Engineer: The target is an NfeD-like C-terminal domain-containing protein from Clostridiaceae: MPLKKFFKKLVLSMEETKDNGYVAAKPGLKDLTGKTGVAKTTLRPAGTAIIDGEPVDVVTLGEFLEAGTAIVVTSVEGMRVIVKEQ

The starting antibody Fv is: VH: QVQLVESGGGVVRPGRSLRLSCAASGFTLGDYEMNWVRQAPGKGLEWVAYISAFIGVKYYRDSVKGRFTISRDDSKNTLYLQMNSLRTEDTAVYYCARDELIEIVPYLYEPAMAVWGLGTTVTVSS VL: DIVMTQSPLSLSVTPGEPASISCRSSQSLLGKRGYNYLDWYLQKPGHSPQLLIYLASNRFSGVPDRFSGSGSGTEYTLKISRVEAEDVGVYYCMQNLQRPLTFGQGTKLEIK

Folding the sequences together gives this model.
């Protein structure tokens, strides 16, 4: 699946919750800080990770991480979910 | 159905600029990692630039850094290479290439350049 | 930059006979997880490059099984078990470990 579809799916899920008028405790991008996951693709420096069972578009600060590497979210800056090797 | 077509090549003098276009059809360009690769006359392949899907993180080979800019326009489904301060050593056929995400084991993927455009020729000469 | 060196640079083969192309890297292409980040491409005359082999040994979709890749670390080989007329062109290895991505010089394969 193209990486843009993974990211769009997360955003739409958040908006659907708000549209119902019943706010569920679904995580926003900033709620991902400190969470761990696994790189689904190589990150050179961008790609996809699985975090809490969901695909997330992530980026490193320049390092190359192989697919399957354990990662941790260090910060979220706008739409950028920044990760490093755990 | 998936196709990449480059355009914008031509003959220019050193120090001038050109903008190359790579029109994509059959897929949404911004969903994929994209590369520019060039080939000087009678020479081998040389990677030039990369742009990531979505947020558009960019990388360049050192010899073009500061002179070339990779970008894309999602509304036109088109990748660009802005080439400034052109030099004779920039003379080449320029290809755009789409990285495919190839499943290597279940749920793990490796990008590889599997879809290439037809190429556009840039000639930089006095 | 990782320097990729191919040999031979030119190869003339009788149809139906095997061919072998070597590629050496200036640094190991072996990752921590055991993958070798080496891809092979064929550029047929007048055409764009096409992917043949990724991660040193895996054939890309639609590539005939007479093509095989092997090697690890700094030394890699592409083999064609029985060369056919459609195999004519220039073969490139490329390291896909780190940017800048770098290609070998190319090996031109011709039919005798």
């Amino acid at each position: 699946m193209p990486l843009k579809k993974f990211f769009k799916k997360l955003v739409l899920s958040m908006e659907e919750t708000k549209d119902n008028g019943y706010v569920a405790a679904k995580p926003g991008l900033k709620d991902l800080t400190g969470k761990t996951g696994v790189a689904k693709t190589t990150l050179r420096p961008a790609g996809t990770a699985i975090i809490d069972g969901e695909p997330v578009d992530v980026v490193t600060l320049g390092e190359f991480l192989e697919a399957g590497t354990a990662i941790v979210v260090t910060s979220v800056e706008g739409m950028r979910v920044i990760v490093k090797e755990q | 159905q998936v196709q990449l077509v480059e355009s914008g090549g031509g003959v220019v003098r050193p120090g001038r600029s050109l903008r190359l276009s790579c029109a994509a059809s059959g897929f949404t360009l911004g969903d994929y990692e994209m590369n520019w690769v060039r080939q000087a006359p009678g020479k081998g392949l040389e990677w030039v630039a990369y742009i990531s899907a979505f947020i558009g993180v960019k990388y360049y080979r050192d010899s073009v850094k500061g002179r070339f800019t990779i970008s894309r326009d999602d509304s036109k489904n088109t990748l660009y290479l802005q080439m400034n301060s052109l030099r004779t050593e920039d003379t080449a056929v320029y290809y755009c290439a789409r990285d495919e995400l190839i499943e290597i084991v279940p749920y793990l993927y490796e990008p590889a350049m599997a879809v290439w455009g037809l190429g556009t020729t840039v000639t930089v000469s006095s | 930059d990782i320097v990729m060196t191919q040999s031979p640079l030119s190869l003339s083969v009788t149809p139906g006979e095997p061919a072998s192309i070597s590629c050496r890297s200036s640094q190991s292409l072996l990752g921590k997880r055991g993958y070798n980040y080496l891809d092979w491409y064929l550029q047929k005359p007048g055409h764009s490059p096409q992917l043949l082999i990724y991660l040193a040994s895996n054939r890309f979709s639609g590539v005939p099984d007479r093509f095989s890749g092997s090697g690890s670390g700094t030394e890699y080989t592409l083999k064609i078990s029985r060369v056919e007329a459609e195999d004519v062109g220039v073969y490139y290895c490329m390291q896909n470990l780190q940017r800048p991505l770098t290609f070998g010089q190319g090996t031109k394969l011709e039919i005798k």

How does it sit?

Analyst: Every structure and binding outcome here is a computational prediction, not a measurement. HC and LC mark the antibody's heavy and light chains, each numbered sequentially. The third HC loop lies along target Lys40 to Arg44, where HC Glu110 forms a salt bridge with the arginine. The second HC loop reaches target Pro45, Val59 and Arg80, while the LC gathers around target Phe64 and Glu66.

Engineer: What do LC R33K and L97I do?

Analyst: LC Arg33 hydrogen-bonds along target Glu66 to Gly68, and LC Leu97 rests on target Phe64. This candidate is expected to enhance affinity and becomes the reference, the design we build on and compare against. LC Ile97 keeps the hydrophobic contact, while LC Lys33 keeps its backbone bond to target Glu66 but loses the other bonds. These contacts don't explain the gain.

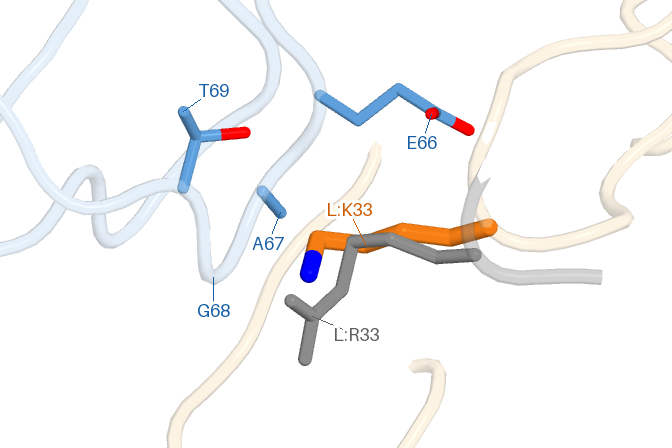
LC R33K near target Glu66 to Thr69, with the old side chain gray, the new one orange and target residues blue. Here and below, any dashes link polar atoms that lie close in one sampled model; some don't hold up in repeat predictions, and the text doesn't count them.

Engineer: What about HC D31T with LC G34D?

Analyst: HC Asp31 grazes target Lys4 and Lys5, and LC Gly34 has no stable contact. The pair is expected to reduce affinity. HC Thr31 meets target Val11, while LC Asp34 finds no partner. An added negative charge may be unwelcome in a loop facing target glutamates.

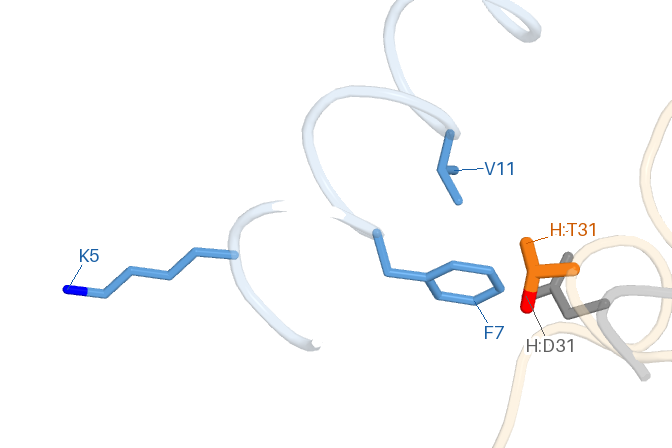
HC D31T with target Lys5, Phe7 and Val11.

Engineer: And LC K32R with K33T?

Analyst: Both lysines make backbone bonds to target Glu66. LC Lys32 also pairs with target Glu85, and LC Lys33 lies against target Glu66 and Gly68. Reduced affinity is expected. LC Arg32 preserves the salt bridge, and LC Thr33 adds a bond to target Glu66 but leaves Gly68, so its shorter reach may be the cost.

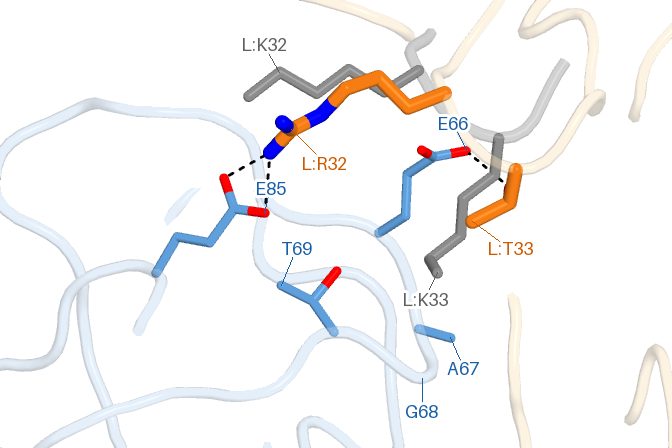
LC K32R and K33T with target Glu66, Gly68 and Glu85.

Engineer: How do HC F54R and LC K32S fare?

Analyst: HC Phe54 now touches target Lys8 and Asp57, and LC Lys32 bridges to target Glu85. These replacements are expected to enhance affinity, giving a new reference. HC Arg54 forms a salt bridge with target Asp57, while LC Ser32 trades its bridge for a hydrogen bond to target Glu66. Arginine probably suits the aspartate better than a nonpolar ring does, though neither replacement is seen alone.

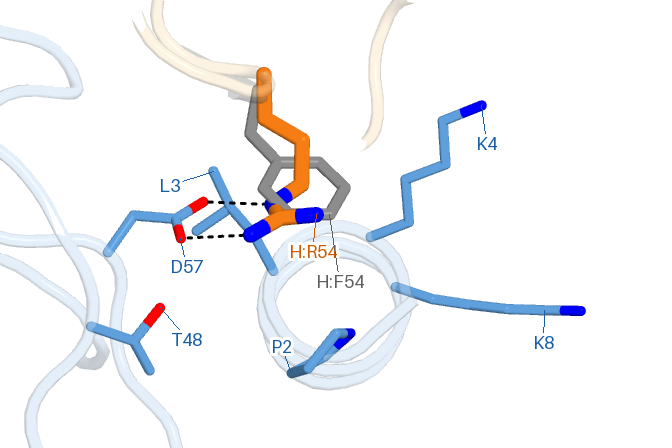
HC F54R with target Leu3, Lys8 and Asp57.

Engineer: What happens with LC K33N and I97T?

Analyst: LC Lys33 spans target Glu66, Gly68 and Thr69, and LC Ile97 sits against target Phe64. The candidate is expected to reduce affinity sharply. LC Asn33 reaches only target Glu66, and LC Thr97 scarcely meets target Phe64. The antibody shifts, separating HC Glu110 from target Arg44. Smaller polar side chains may pack too poorly to hold the pose.

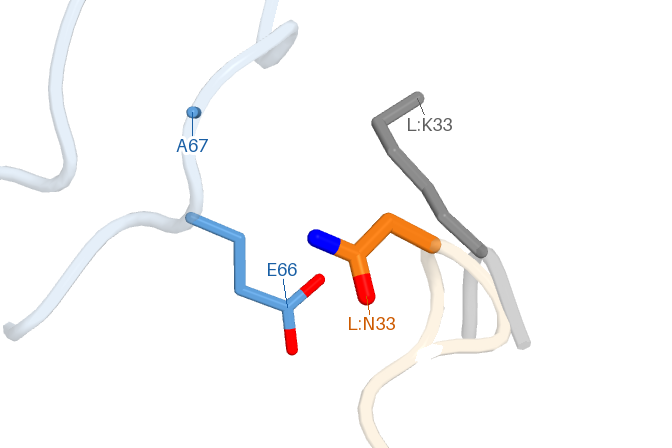
An overlay of LC K33N with target Glu66 and Ala67.

Engineer: And LC S32R with Y37H?

Analyst: Both old residues hydrogen-bond to target Glu66, and LC Tyr37 also leans on target Phe64. Predicted affinity is about the same, so the reference stays. LC Arg32 pairs with target Glu85, without evident net benefit. LC His37 keeps the tyrosine's contacts, suggesting that another polar ring can serve.

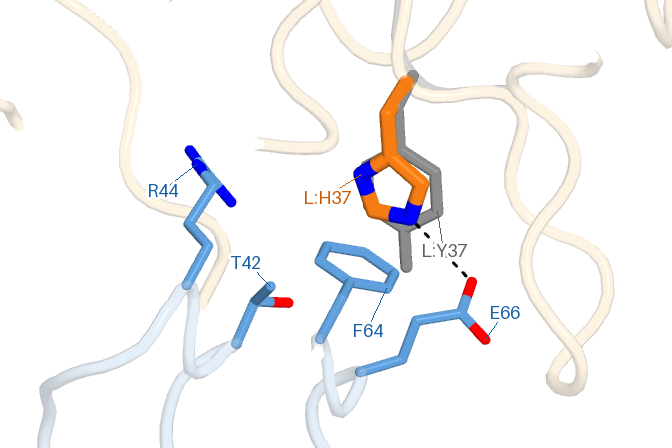
LC Y37H with target Phe64 and Glu66.

Engineer: Suppose we combine HC L101I, HC L108T and LC Y37W.

Analyst: HC Leu101 touches target Thr41, HC Leu108 covers target Lys40, Ala67 and Gly68, and LC Tyr37 meets target Phe64 and Glu66. A large reduction in affinity is expected. Both HC positions lose those contacts, and LC Trp37 leaves target Phe64 for Thr42. The pose moves, breaking the salt bridge to target Arg44. Altered branching and a bulkier ring may fit poorly here.

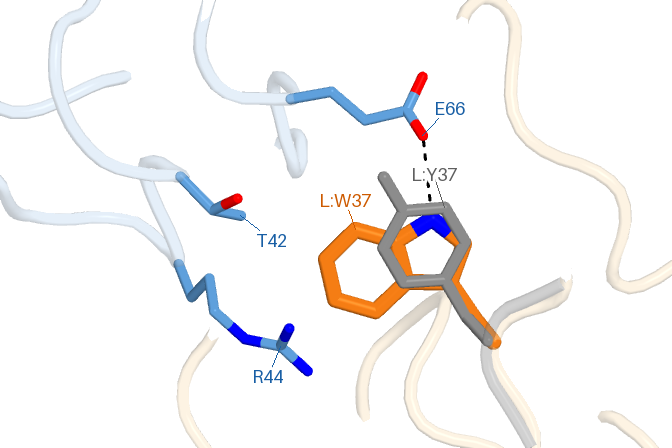
An overlay of LC Y37W with target Thr42, Arg44 and Glu66.

Engineer: What of HC R54L, I55V and Y109A?

Analyst: HC Arg54 and Ile55 meet target Asp57. HC Tyr109 rests on target Lys40 and pairs backbone to backbone with it and Thr42. This set is expected to reduce affinity greatly. The antibody repositions, with HC Leu54 and Val55 still beside target Asp57, but that salt bridge is gone. HC Ala109 disengages, and HC Leu101 and Leu108 lose packing. New bonds elsewhere apparently cannot compensate.

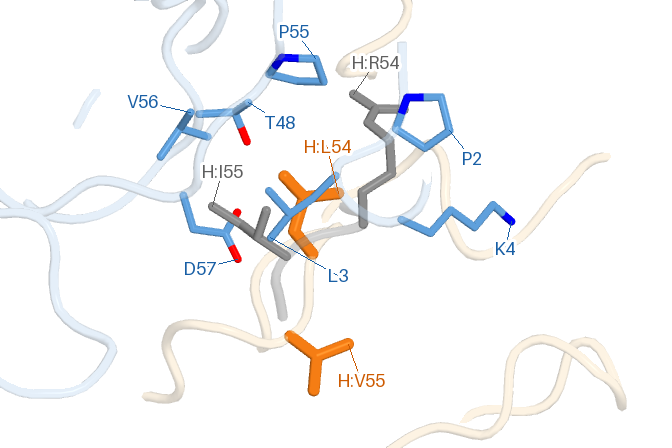
An overlay of HC R54L and I55V with target Pro55, Val56 and Asp57.

Engineer: And HC E33F with Y109W?

Analyst: HC Glu33 only brushes target Ala46 and Gly47, while HC Tyr109 has that backbone pairing. Expected affinity is much reduced. HC Phe33 settles against target Ala46, and HC Trp109 holds target Lys40 but loses the bond to Thr42. The larger ring may disturb the backbone alignment, though removing the glutamate could also matter.

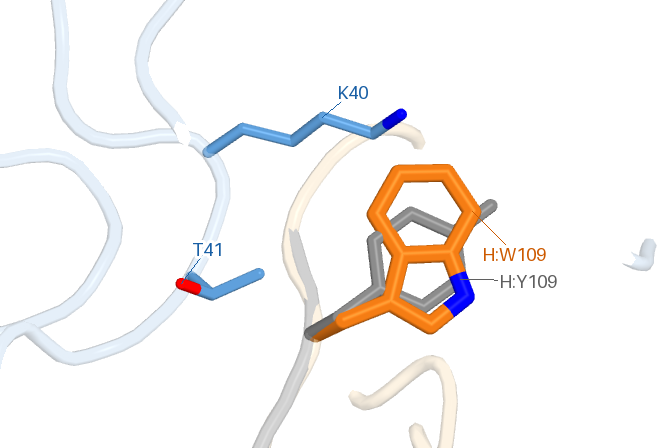
An overlay of HC Y109W with target Lys40 and Thr41.

Engineer: How about HC L108M, HC Y109T and LC K33H?

Analyst: HC Leu108 and Tyr109 both press against target Lys40, and LC Lys33 lies across target Glu66, Gly68 and Thr69. Together the replacements are expected to reduce affinity. Neither new HC side chain packs against target Lys40, the backbone bond to target Thr42 disappears, and LC His33 misses target Gly68. Thinner contact along these stretches is a plausible cause.

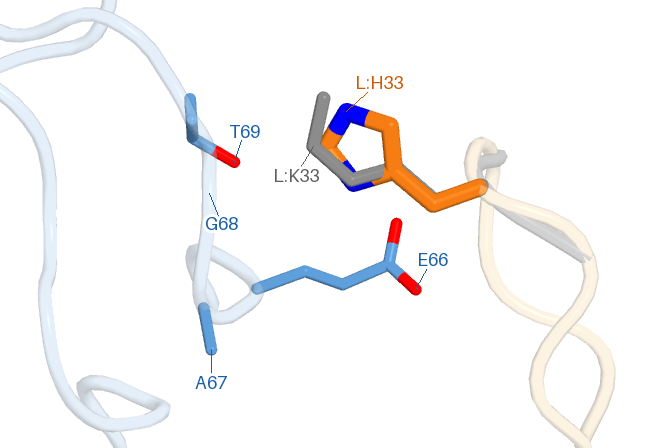
An overlay of LC K33H with target Glu66 to Thr69.

Engineer: What do LC G31S, S32P and Y35F give?

Analyst: LC Ser32 bonds to target Glu66, which LC Gly31 and Tyr35 merely skim. Affinity is expected to hold roughly level, and the reference stands. LC Pro32 loses the bonds, but LC Ser31 gains one to the same glutamate, perhaps offsetting the loss.

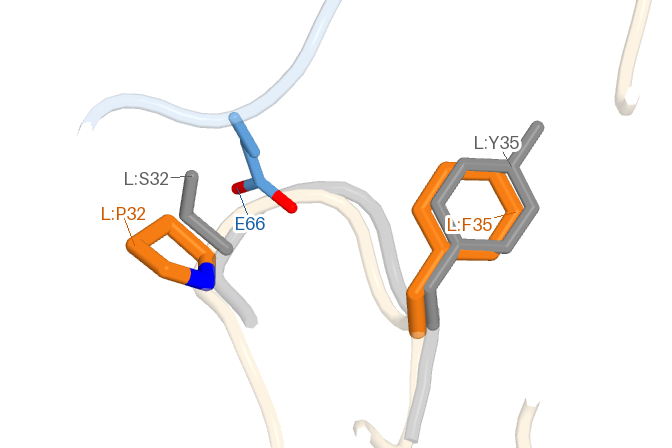
An overlay of LC S32P and Y35F with target Glu66.

Engineer: And HC R54S with E110D?

Analyst: HC Arg54 pairs with target Asp57, while HC Glu110 pairs with target Arg44 and hydrogen-bonds to Thr42. This candidate is expected to reduce affinity severely. Its placement is too uncertain to describe new contacts. Removing one charge and shortening the other's reach may undermine both salt bridges.

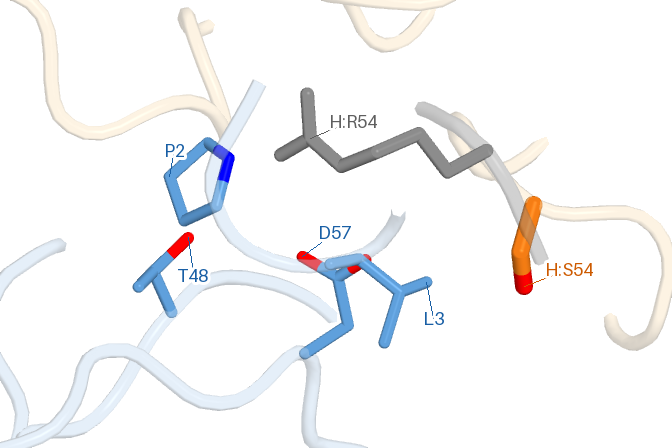
An overlay of HC R54S with target Leu3, Thr48 and Asp57.

Engineer: What follows from HC K58I, HC Y107G and LC S32K?

Analyst: HC Lys58 has no lasting contact, HC Tyr107 grazes target Lys40, and LC Ser32 bonds to target Glu66. Enhanced affinity is expected, and this becomes the reference. LC Lys32 regains the salt bridge to target Glu85. The replaced HC positions gain no contacts, but HC Gly56 makes a backbone bond to target Arg80, and LC Asn96 packs against target Arg44. The loops may settle better, though no single replacement can take the credit.

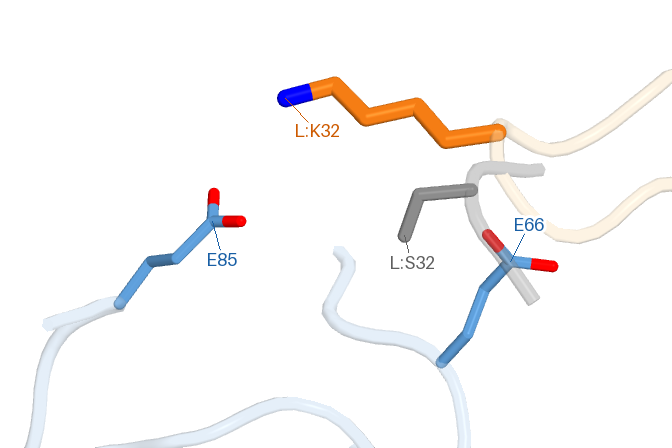
LC S32K with target Glu66 and Glu85.

Engineer: How do HC Y50F and R54T compare?

Analyst: HC Tyr50 lightly touches target Ala46, and HC Arg54 bridges to target Asp57. They are expected to reduce affinity when replaced this way. HC Phe50 has no stable contact, HC Thr54 hardly reaches target Asp57, and the bond to target Arg80 goes. The missing charge pair is a likely contributor.

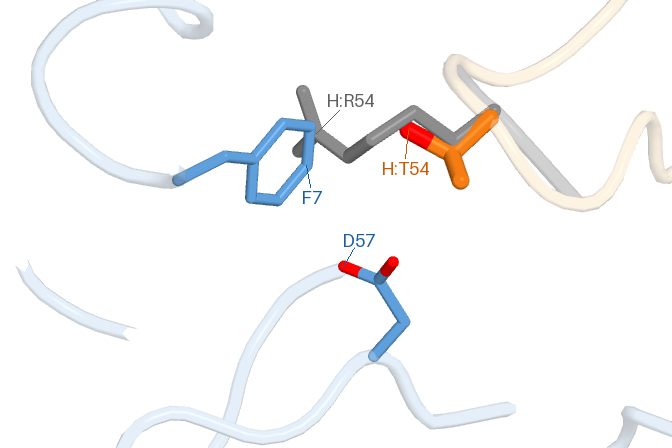
An overlay of HC R54T with target Phe7 and Asp57.

Engineer: And HC S52E with I55F?

Analyst: HC Ser52 brushes target Ala46, and HC Ile55 rests on target Asp57. The prediction is for greatly reduced affinity. HC Glu52 meets target Ala46, and HC Phe55 spreads over target Ala46, Asp57 to Val59, Met79 and Arg80. Meanwhile HC Val57 loses target Ala46 and Val59, and HC Gly56 loses its bond. The ring may displace its neighbors, and the glutamate may be repelled by target Asp57.

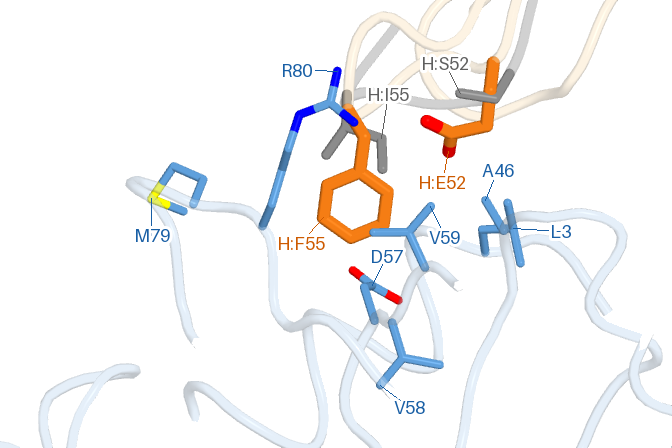
An overlay of HC S52E and I55F with target Ala46, Asp57, Val59 and Arg80.

Engineer: Which design comes out best overall?

Analyst: The one carrying HC F54R, K58I and Y107G with LC R33K and L97I, and with LC Lys32 restored. It is expected to enhance affinity greatly over the start, and its interface is confidently predicted: VH: QVQLVESGGGVVRPGRSLRLSCAASGFTLGDYEMNWVRQAPGKGLEWVAYISARIGVIYYRDSVKGRFTISRDDSKNTLYLQMNSLRTEDTAVYYCARDELIEIVPGLYEPAMAVWGLGTTVTVSS VL: DIVMTQSPLSLSVTPGEPASISCRSSQSLLGKKGYNYLDWYLQKPGHSPQLLIYLASNRFSGVPDRFSGSGSGTEYTLKISRVEAEDVGVYYCMQNIQRPLTFGQGTKLEIK

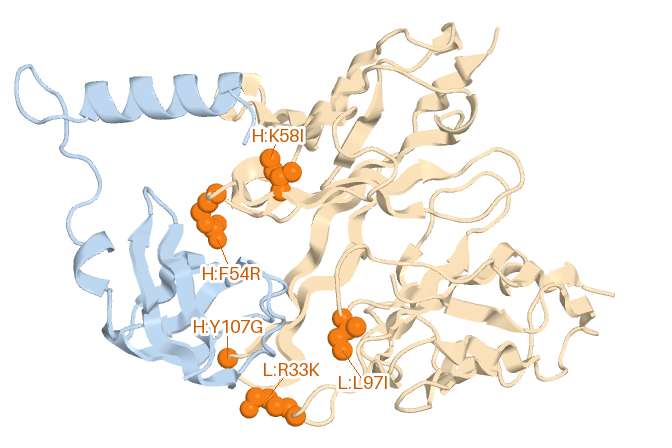
The final complex, with the target pale blue, the binder pale orange and side chains that differ from the start as orange spheres.

Engineer: So what does this target want from a binder?

Analyst: The replacements come in groups, so individual roles are inferred. The predictions favor long, complementary charged side chains: HC Arg54 for target Asp57 and HC Glu110 for target Arg44. They favor HC Tyr109 aligned with the backbone of target Lys40 and Thr42, supported by nonpolar packing from HC Leu101 and Leu108.

On the LC, they favor lysine at 33 along target Glu66 to Thr69, a hydrophobic residue at 97 against target Phe64, and tyrosine or histidine at 37 to hydrogen-bond with target Glu66. LC position 32 is more tolerant, though lysine there reaches target Glu85.

They disfavor shortening the side chains at HC 54, HC 110 or LC 33, putting threonine into the hydrophobic contacts, and adding bulk at HC 55, HC 109 or LC 37. Extra contacts at one residue are no sign of higher predicted affinity when its neighbors lose theirs.